# Designing a minibinder against a Bacteroidota stress responsive protein

The target is a stress responsive protein from Bacteroidota, or possibly one domain of it.

Target sequence: MIKHVVMFKLITFESRAEKQKILLEIKTRLEKLPTLISEIKNFEVGINFFDSATASDMVLISDFETNDALNQYRIHPEHVKFVDFFSTYKADGTVVDYEY

Starting binder sequence: GKELSKEAKEGLKKLKKILLKQYKEGGDNDEEAFEKAFNFMKRKMIENATEEQKEKIEEYLIKIAESDDEKELKKLVKEFKNYFIEVFIKEFNV

Structure prediction before any mutation:
Amino acid sequence: MIKHVVMFKLITFESRAEKQKILLEIKTRLEKLPTLISEIKNFEVGINFFDSATASDMVLISDFETNDALNQYRIHPEHVKFVDFFSTYKADGTVVDYEY
Amino acid sequence: GKELSKEAKEGLKKLKKILLKQYKEGGDNDEEAFEKAFNFMKRKMIENATEEQKEKIEEYLIKIAESDDEKELKKLVKEFKNYFIEVFIKEFNV
């Protein structure tokens, strides 16, 4: 099994309300992917609640059977559609992929 | 931007057909979603790849255009997918 963990920060917004709106939209779009992409085995999206100098804005925690399944997810048309939307809001990201 | 050679363009058409077939075999039938995703990926290759990366992309596409063997084509398409992911990992690793 492969665990795919992504932490990311969004661009700067003019207001906290606008940022929260976009975070919720990102979460909603991500949460639809498990119903559309059969390679996804588990899928959890969290929004950070505590601001700090080292905090990210969101986390994705997901499971795949193999590295090949994870690669199929990356280029699946529904994921690519999400990537196109997300690219306008993403400022930074870090990833850990590990076997378990 | 910089254009693909005529041979690479033929390979790209063939790649698109193979990927669409794989998409449908996976139980998906939203051709509009597929078209948008493919065009987004095509734009990345043309606009965001380095010259060295474009050379390797073109090599894959020409090999795909020239092959008539189904087993070889499946291997080439898989290798191309993996290379595409490697090149654009920062955007697609979400």

All structures and binding effects described here are computed predictions, not measurements.

## Step 1: Phe40Ile and Val94Glu

When Phe40Ile and Val94Glu are introduced, the predicted complex is weaker, so the starting design remains the parent. In binder helix 2, Ile40 retains phenylalanine's packing on the target's Val80 and Asp84 but loses Val83. At the binder's C-terminus, Glu94 keeps valine's contacts and adds a salt bridge to target Lys90 and a backbone hydrogen bond to target His4. Neither substitution can be blamed individually.

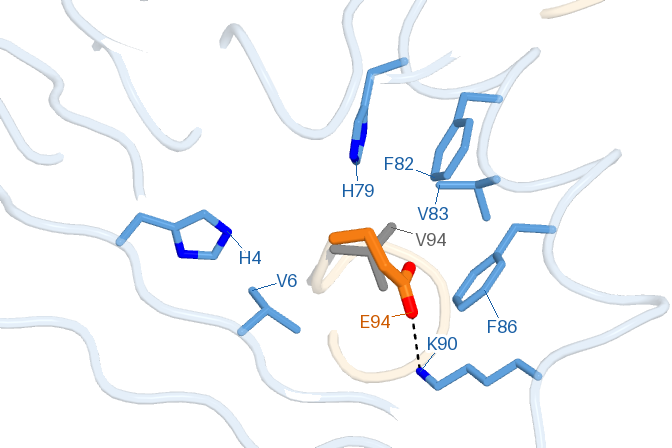
Val94Glu, with the old side chain in gray, the new one in orange and target residues, including His4, Phe82, Phe86 and Lys90, in blue. Here and below, any dashes link polar atoms that lie close in one sampled model; the text counts only contacts that most of the models share.

## Step 2: Phe40Thr

The binder with Phe40Thr should bind about as avidly as the parent, which stays. The small threonine reaches target Val80 but no longer Val83 or Asp84. Meanwhile, binder Arg43 forms a salt bridge with that aspartate, perhaps offsetting the lost packing.

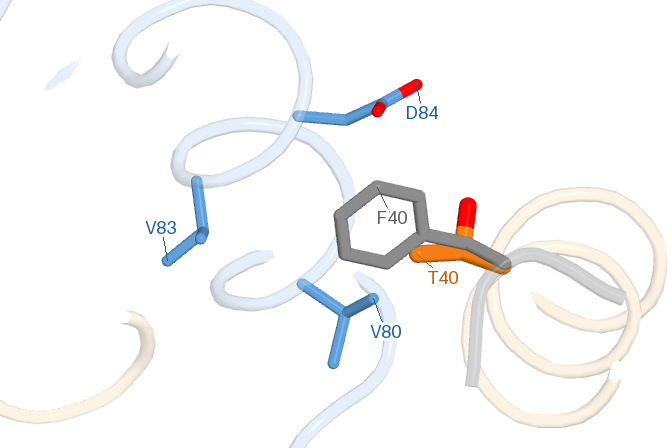
Phe40Thr beside target Val80, Val83 and Asp84.

## Step 3: Lys78His

Lys78His leaves an equally good binder in the prediction and is not kept. Lys78, in binder helix 4, forms a salt bridge with target Asp68, which the shorter, mostly neutral histidine only grazes. This ion pair seems to contribute little, as is common where water competes for the charges.

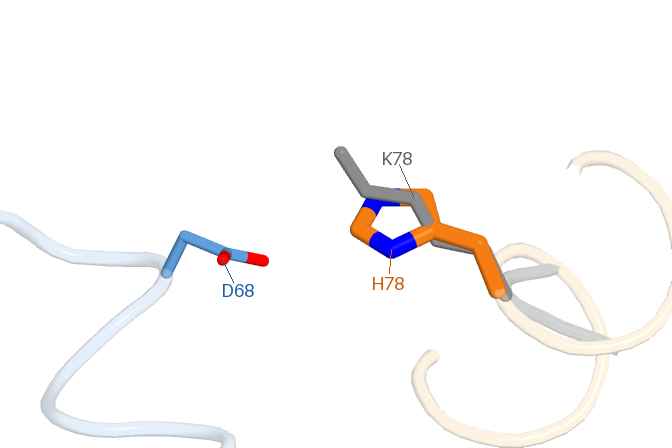
Lys78His near target Asp68.

## Step 4: Met41Val

With Met41Val, the modelled complex is weaker, and the parent stands. From binder helix 2, methionine reaches both Ile75 and Val80 of the target, while valine reaches only Val80. The backbone hydrogen bond between binder Lys90 and target Lys90 also disappears. Either loss could matter, as could valine's poorer fit to a helix.

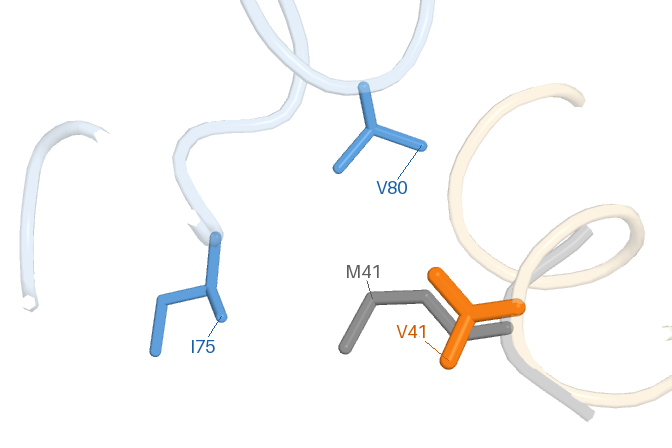
Met41Val with target Ile75 and Val80.

## Step 5: Met45Ile and Phe92Leu

The binder with Met45Ile and Phe92Leu should bind more avidly than the parent, and it becomes the new parent. Position 45, in helix 2, makes no lasting target contact with either side chain. In helix 4, Phe92 packs on the target's Val80 and Val83, whereas Leu92 lies against its Arg74.

Binder Met41 also loses its packing on target Ile75 and Val80, so those contacts are evidently not essential here. The contacts do not readily explain the gain, and credit belongs to the pair.

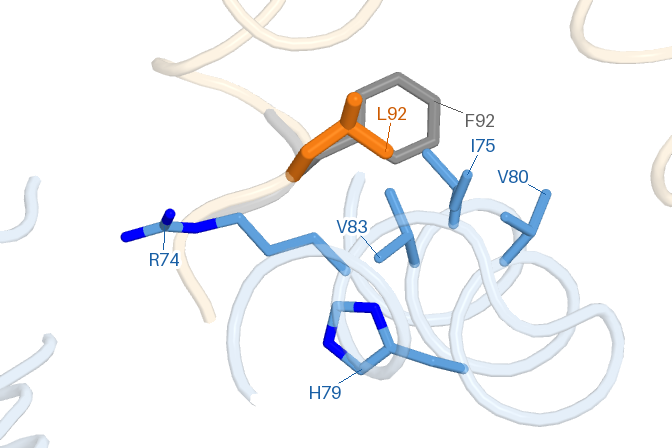
Phe92Leu among target residues including Arg74, Val80 and Val83.

## Step 6: Gly26Ala

Gly26Ala leaves predicted binding about the same and is set aside. Neither residue makes a persistent target contact from this position in binder helix 1. Alanine generally favors helices more than glycine does, but no benefit shows here.

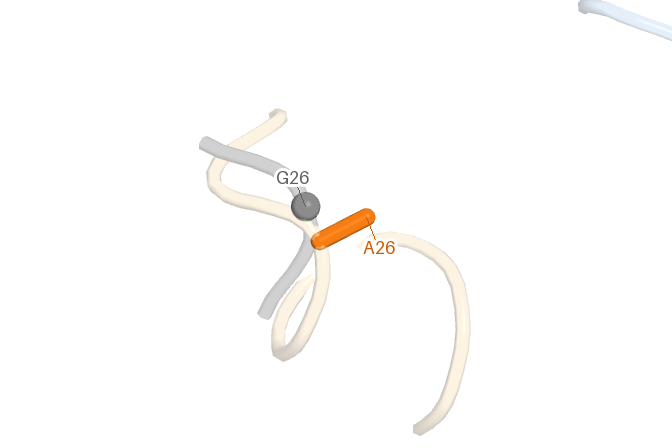
Gly26Ala, with no target residue close enough to draw.

## Step 7: Phe84Tyr

When Phe84Tyr is introduced, the predicted complex is tighter, and the substitution is carried forward. In binder helix 4, phenylalanine only brushes target Ile75, while tyrosine packs against it. Binder Leu92 loosens its contact with target Arg74. The added hydroxyl has no identified hydrogen bond to the target, so better seating of the ring is the likelier explanation.

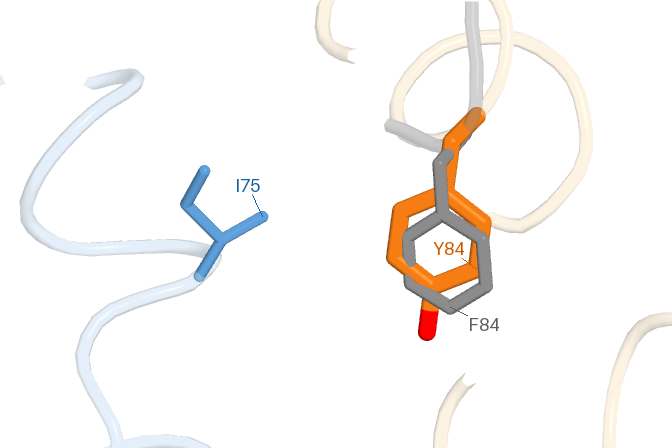
Phe84Tyr beside target Ile75.

## Step 8: Lys9Glu

The binder with Lys9Glu is expected to bind about as avidly as the parent, which is retained. This charge reversal falls in binder helix 1, where neither side chain steadily engages the target, a plausible reason for its tolerance.

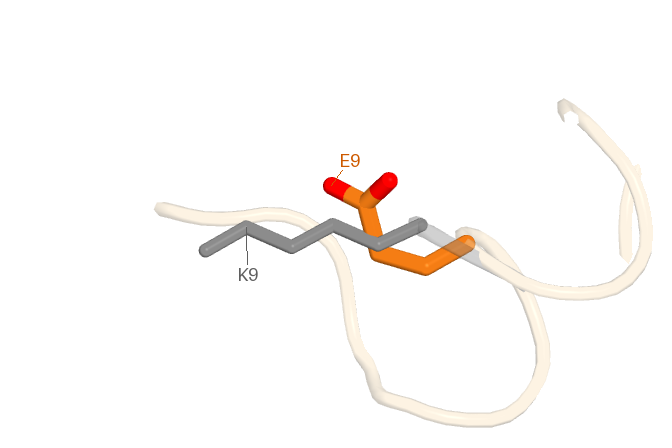
Lys9Glu, with no target residue near enough to show.

## Step 9: Leu92Trp

Leu92Trp leaves a much weaker binder in the prediction and is dropped. Leucine lightly touches the target's Arg74, Ile75 and His79. Tryptophan packs instead on its Val83 and Ser87, and the backbone hydrogen bond between the two Lys90 residues is lost. The large indole may not fit where leucine sits, disturbing the end of binder helix 4.

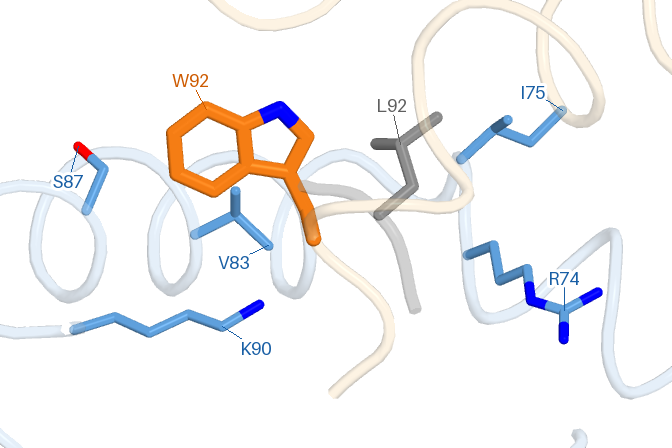
Leu92Trp among target residues including Arg74, Ile75, Val83 and Ser87.

## Step 10: Ala37Leu and Phe40Met

With Ala37Leu and Phe40Met, the computed complex is much weaker, so neither is kept. In binder helix 2, Leu37 meets the same target residues as alanine, Pro77 and Val80, while Met40 keeps target Asp84 but loses Val80.

Binder Asp28 loses its hydrogen bond to target His76, binder Asp30 leaves target Glu78, and binder Tyr84 comes off target Ile75, although binder Leu92 regains target Arg74. Leucine may wedge the helices apart where alanine lets them approach, but neither substitution is tested alone.

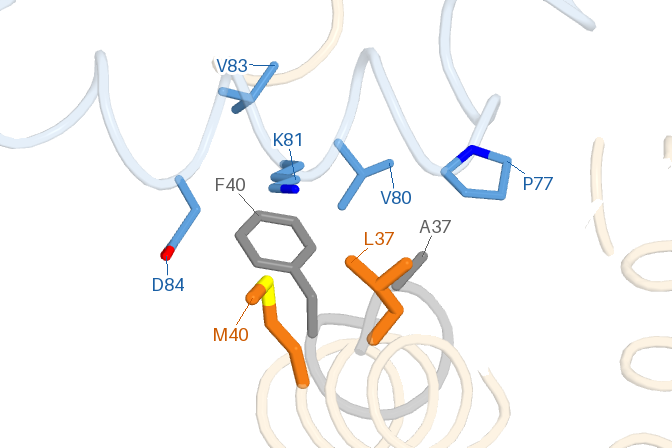
Ala37Leu and Phe40Met facing target residues including Pro77, Val80 and Asp84.

## Step 11: Glu91Arg

The binder with Glu91Arg should bind less avidly than the parent, which stays. Glu91, in helix 4, only skims target Val83, and arginine finds no stable partner. Binder Phe40 gains packing on that valine, but binder Lys90 now lies against the like-charged target Arg74.

Hydrogen bonds from the binder's Lys90, Asn93 and Val94 to the target's Lys90, Arg74 and Tyr73, respectively, are lost. The effect therefore seems indirect, through rearrangement of the binder's tail.

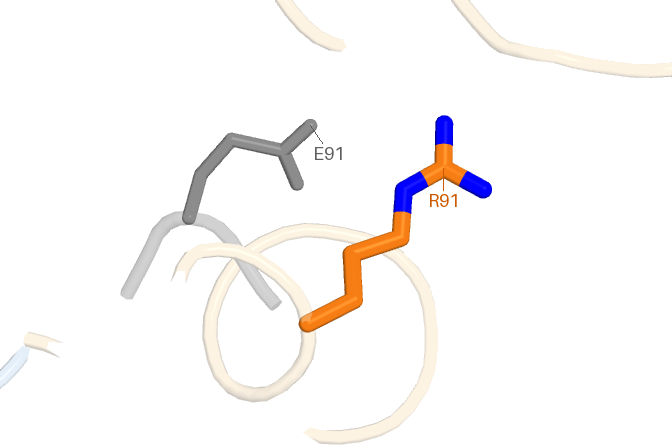
Glu91Arg, with the old binder laid onto the new pose and no target residue close enough to draw.

## Step 12: Val94His

Val94His leaves an equally good binder by prediction and is not adopted. Valine packs on the target's Phe8, Phe82 and Phe86. Histidine keeps Phe86, adds packing on target Lys90 and gains a backbone hydrogen bond to target His4, while binder Phe40 loses target Asp84. Backbone hydrogen bonds to the target's Tyr73 and His79 persist, which may explain the tolerance.

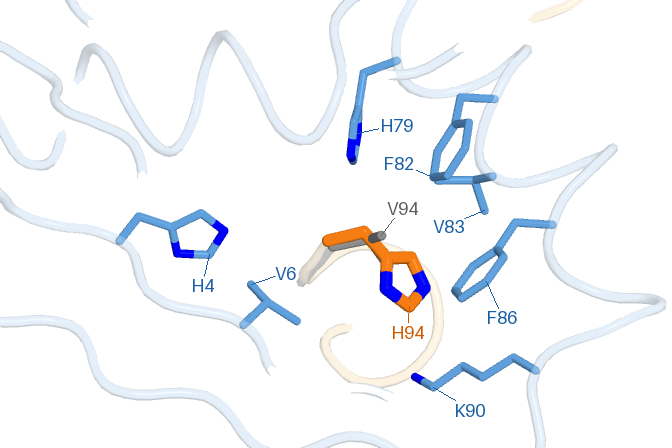
Val94His among target residues including His4, His79, Phe82, Phe86 and Lys90.

## Step 13: Ile89Asp

When Ile89Asp is introduced, the predicted complex is about as tight as before, and the parent is unchanged. Ile89, in binder helix 4, packs on target Arg74. Aspartate loses this contact and forms no salt bridge, while binder Asn82 gains a hydrogen bond to target Asn71. Placing opposite charges near each other does not ensure that they pair.

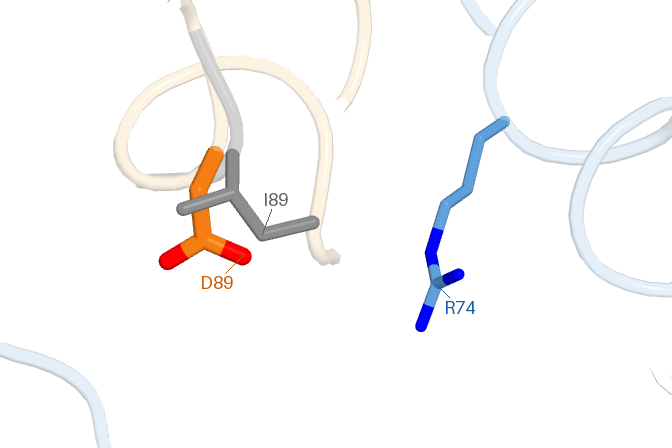
Ile89Asp near target Arg74.

## Step 14: Phe40Arg

The binder with Phe40Arg should bind about as avidly as the parent, so phenylalanine stays. Arginine preserves the packing on target Val80 and Asp84 and adds a salt bridge to the latter. The binder's Gly26, Lys81 and Asn82 gain hydrogen bonds to the target's Ser38, Gln72 and Asn71, while binder Ala37 loses target Val80. The cost of stripping water from polar groups may cancel these gains.

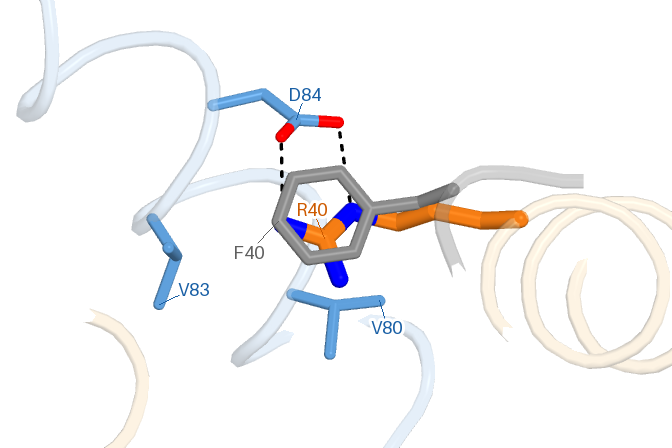
Phe40Arg with target Val80, Val83 and Asp84.

## Step 15: Phe40Tyr

Phe40Tyr leaves a stronger binder in the prediction, and this design becomes the parent. Both rings pack on target Val80 and Asp84, so the contacts do not account for the gain. One possibility is that tyrosine suits a boundary between nonpolar and charged surface by combining a broad ring with a polar tip, which none of the other residues tried here offers in the same way.

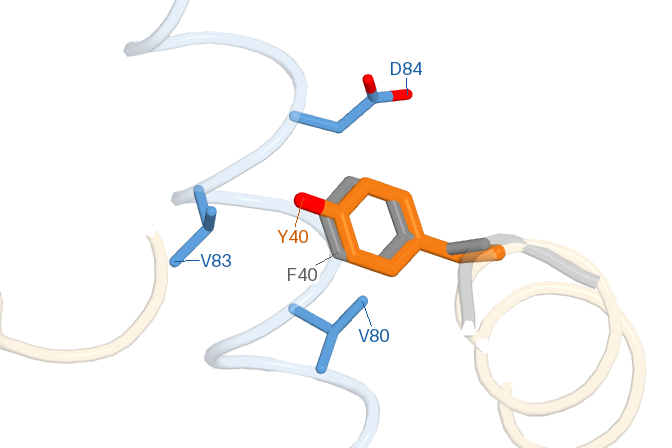
Phe40Tyr against target Val80, Val83 and Asp84.

## Step 16: Ile85Val

With Ile85Val, the modelled complex is much weaker, and the parent is retained. From binder helix 4, isoleucine packs on the target's Asn71 and Ile75. Valine, one carbon shorter, makes only glancing contact with these and target Arg74. New hydrogen bonds from binder Lys81 and Asn82 to target Gln72 and Asn71 do not compensate, suggesting that close fit matters here.

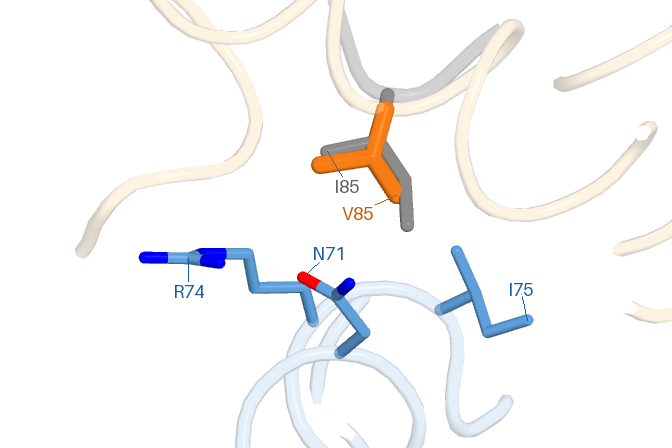
Ile85Val beside target Asn71, Arg74 and Ile75.

## Step 17: Lys36Tyr

The binder with Lys36Tyr should bind more avidly than the parent, and it takes the parent's place. Lys36, in helix 2, has no consistent target contact. Tyrosine packs on the target's Lys81 and Asp84 and hydrogen-bonds to that aspartate. It probably helps by extending the interface, since its ring can rest on a lysine's hydrocarbon stem while its hydroxyl meets a carboxylate.

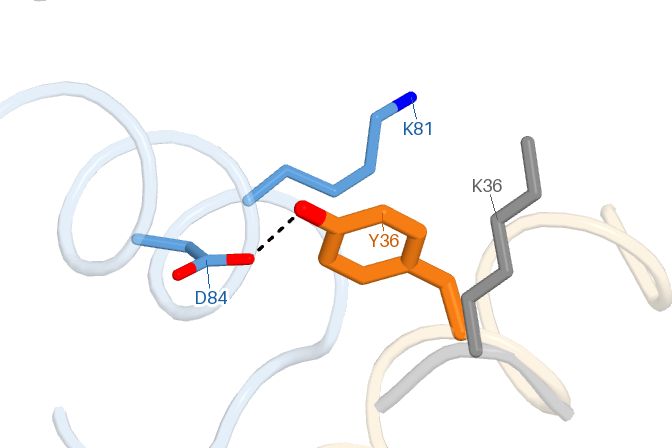
Lys36Tyr with target Lys81 and Asp84.

## Step 18: Ile85Ala

Ile85Ala leaves a weaker binder in the prediction and is discarded. Alanine packs on target Asn71 and Arg74 but loses Ile75. Binder Tyr36, Lys81 and Asn82 gain contacts with target Val80, Gln72 and Asp68, while the tail loses the same hydrogen bonds as in step 11.

Both shorter residues at position 85 give up firm packing on target Ile75, a likely shared cause. The penalty is smaller than valine's, so it does not simply track size, though the parents also differ.

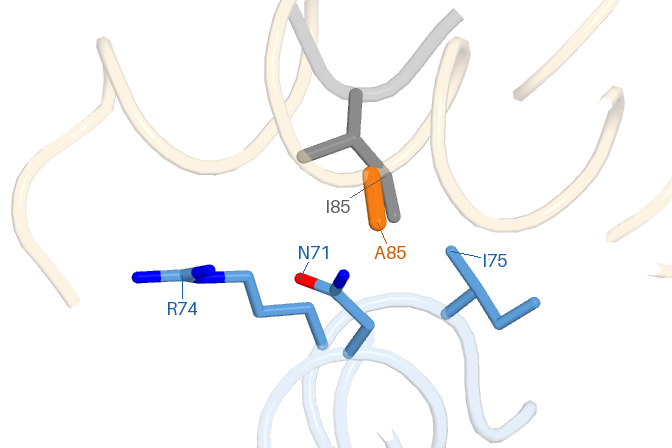
Ile85Ala beside target Asn71, Arg74 and Ile75.

## Step 19: Asp30Asn

When Asp30Asn is introduced, the predicted complex is essentially no different, and the parent stays. Asp30, in a binder loop, lies near the like-charged target Glu78, whereas asparagine hydrogen-bonds to it. The exchange looks favorable, but water and loop flexibility may already soften the repulsion.

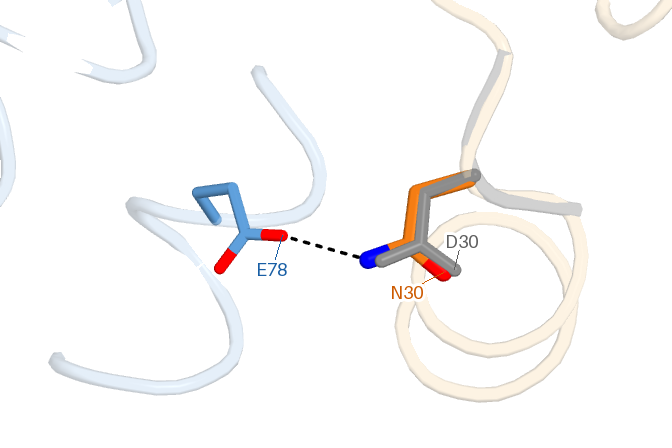
Asp30Asn near target Glu78.

## The resulting design

The best design is that of step 17, carrying Lys36Tyr, Phe40Tyr, Met45Ile, Phe84Tyr and Phe92Leu. It is predicted to bind far better than the starting design, with a confidently modelled interface.

Final sequence: GKELSKEAKEGLKKLKKILLKQYKEGGDNDEEAFEYAFNYMKRKIIENATEEQKEKIEEYLIKIAESDDEKELKKLVKEFKNYYIEVFIKELNV

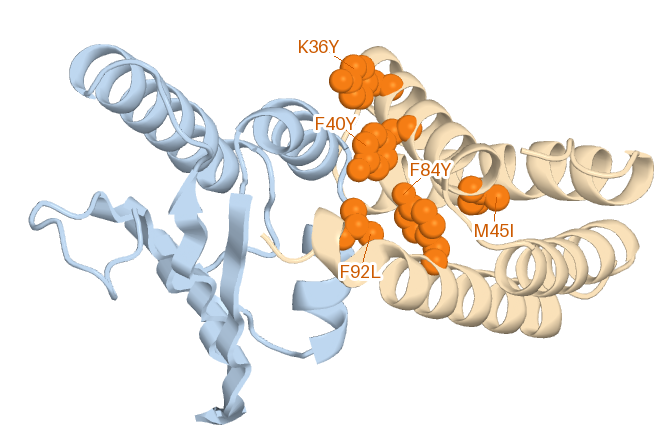
The final complex, with the target in pale blue, the binder in pale orange and side chains that differ from the start as orange spheres.

## What this target wants from a binder

The predictions favor close packing along the target's helical surface from Asn71 to Asp84. On binder helix 4, they favor isoleucine at 85 and tyrosine at 84, both against target Ile75. On helix 2, they favor tyrosines at 36 and 40, covering target Val80, Lys81 and Asp84. Small Ala37 and the Ile45 and Leu92 combination are worth retaining, although the evidence for them comes from paired substitutions.

The binder's tail appears to be a further anchor, with hydrogen bonds from Lys90, Asn93 and Val94 to the target's Lys90, Arg74, Tyr73 and His79. Several variants with weaker predicted binding lose part of this network.

The predictions argue against shortening binder Ile85, valine at 41, arginine at 91, tryptophan at 92, and the Leu37 with Met40 and Ile40 with Glu94 combinations. Charge changes at binder positions 9, 30, 40, 78 and 89 make little computed difference on their own, so well-fitted packing looks more promising than added salt bridges.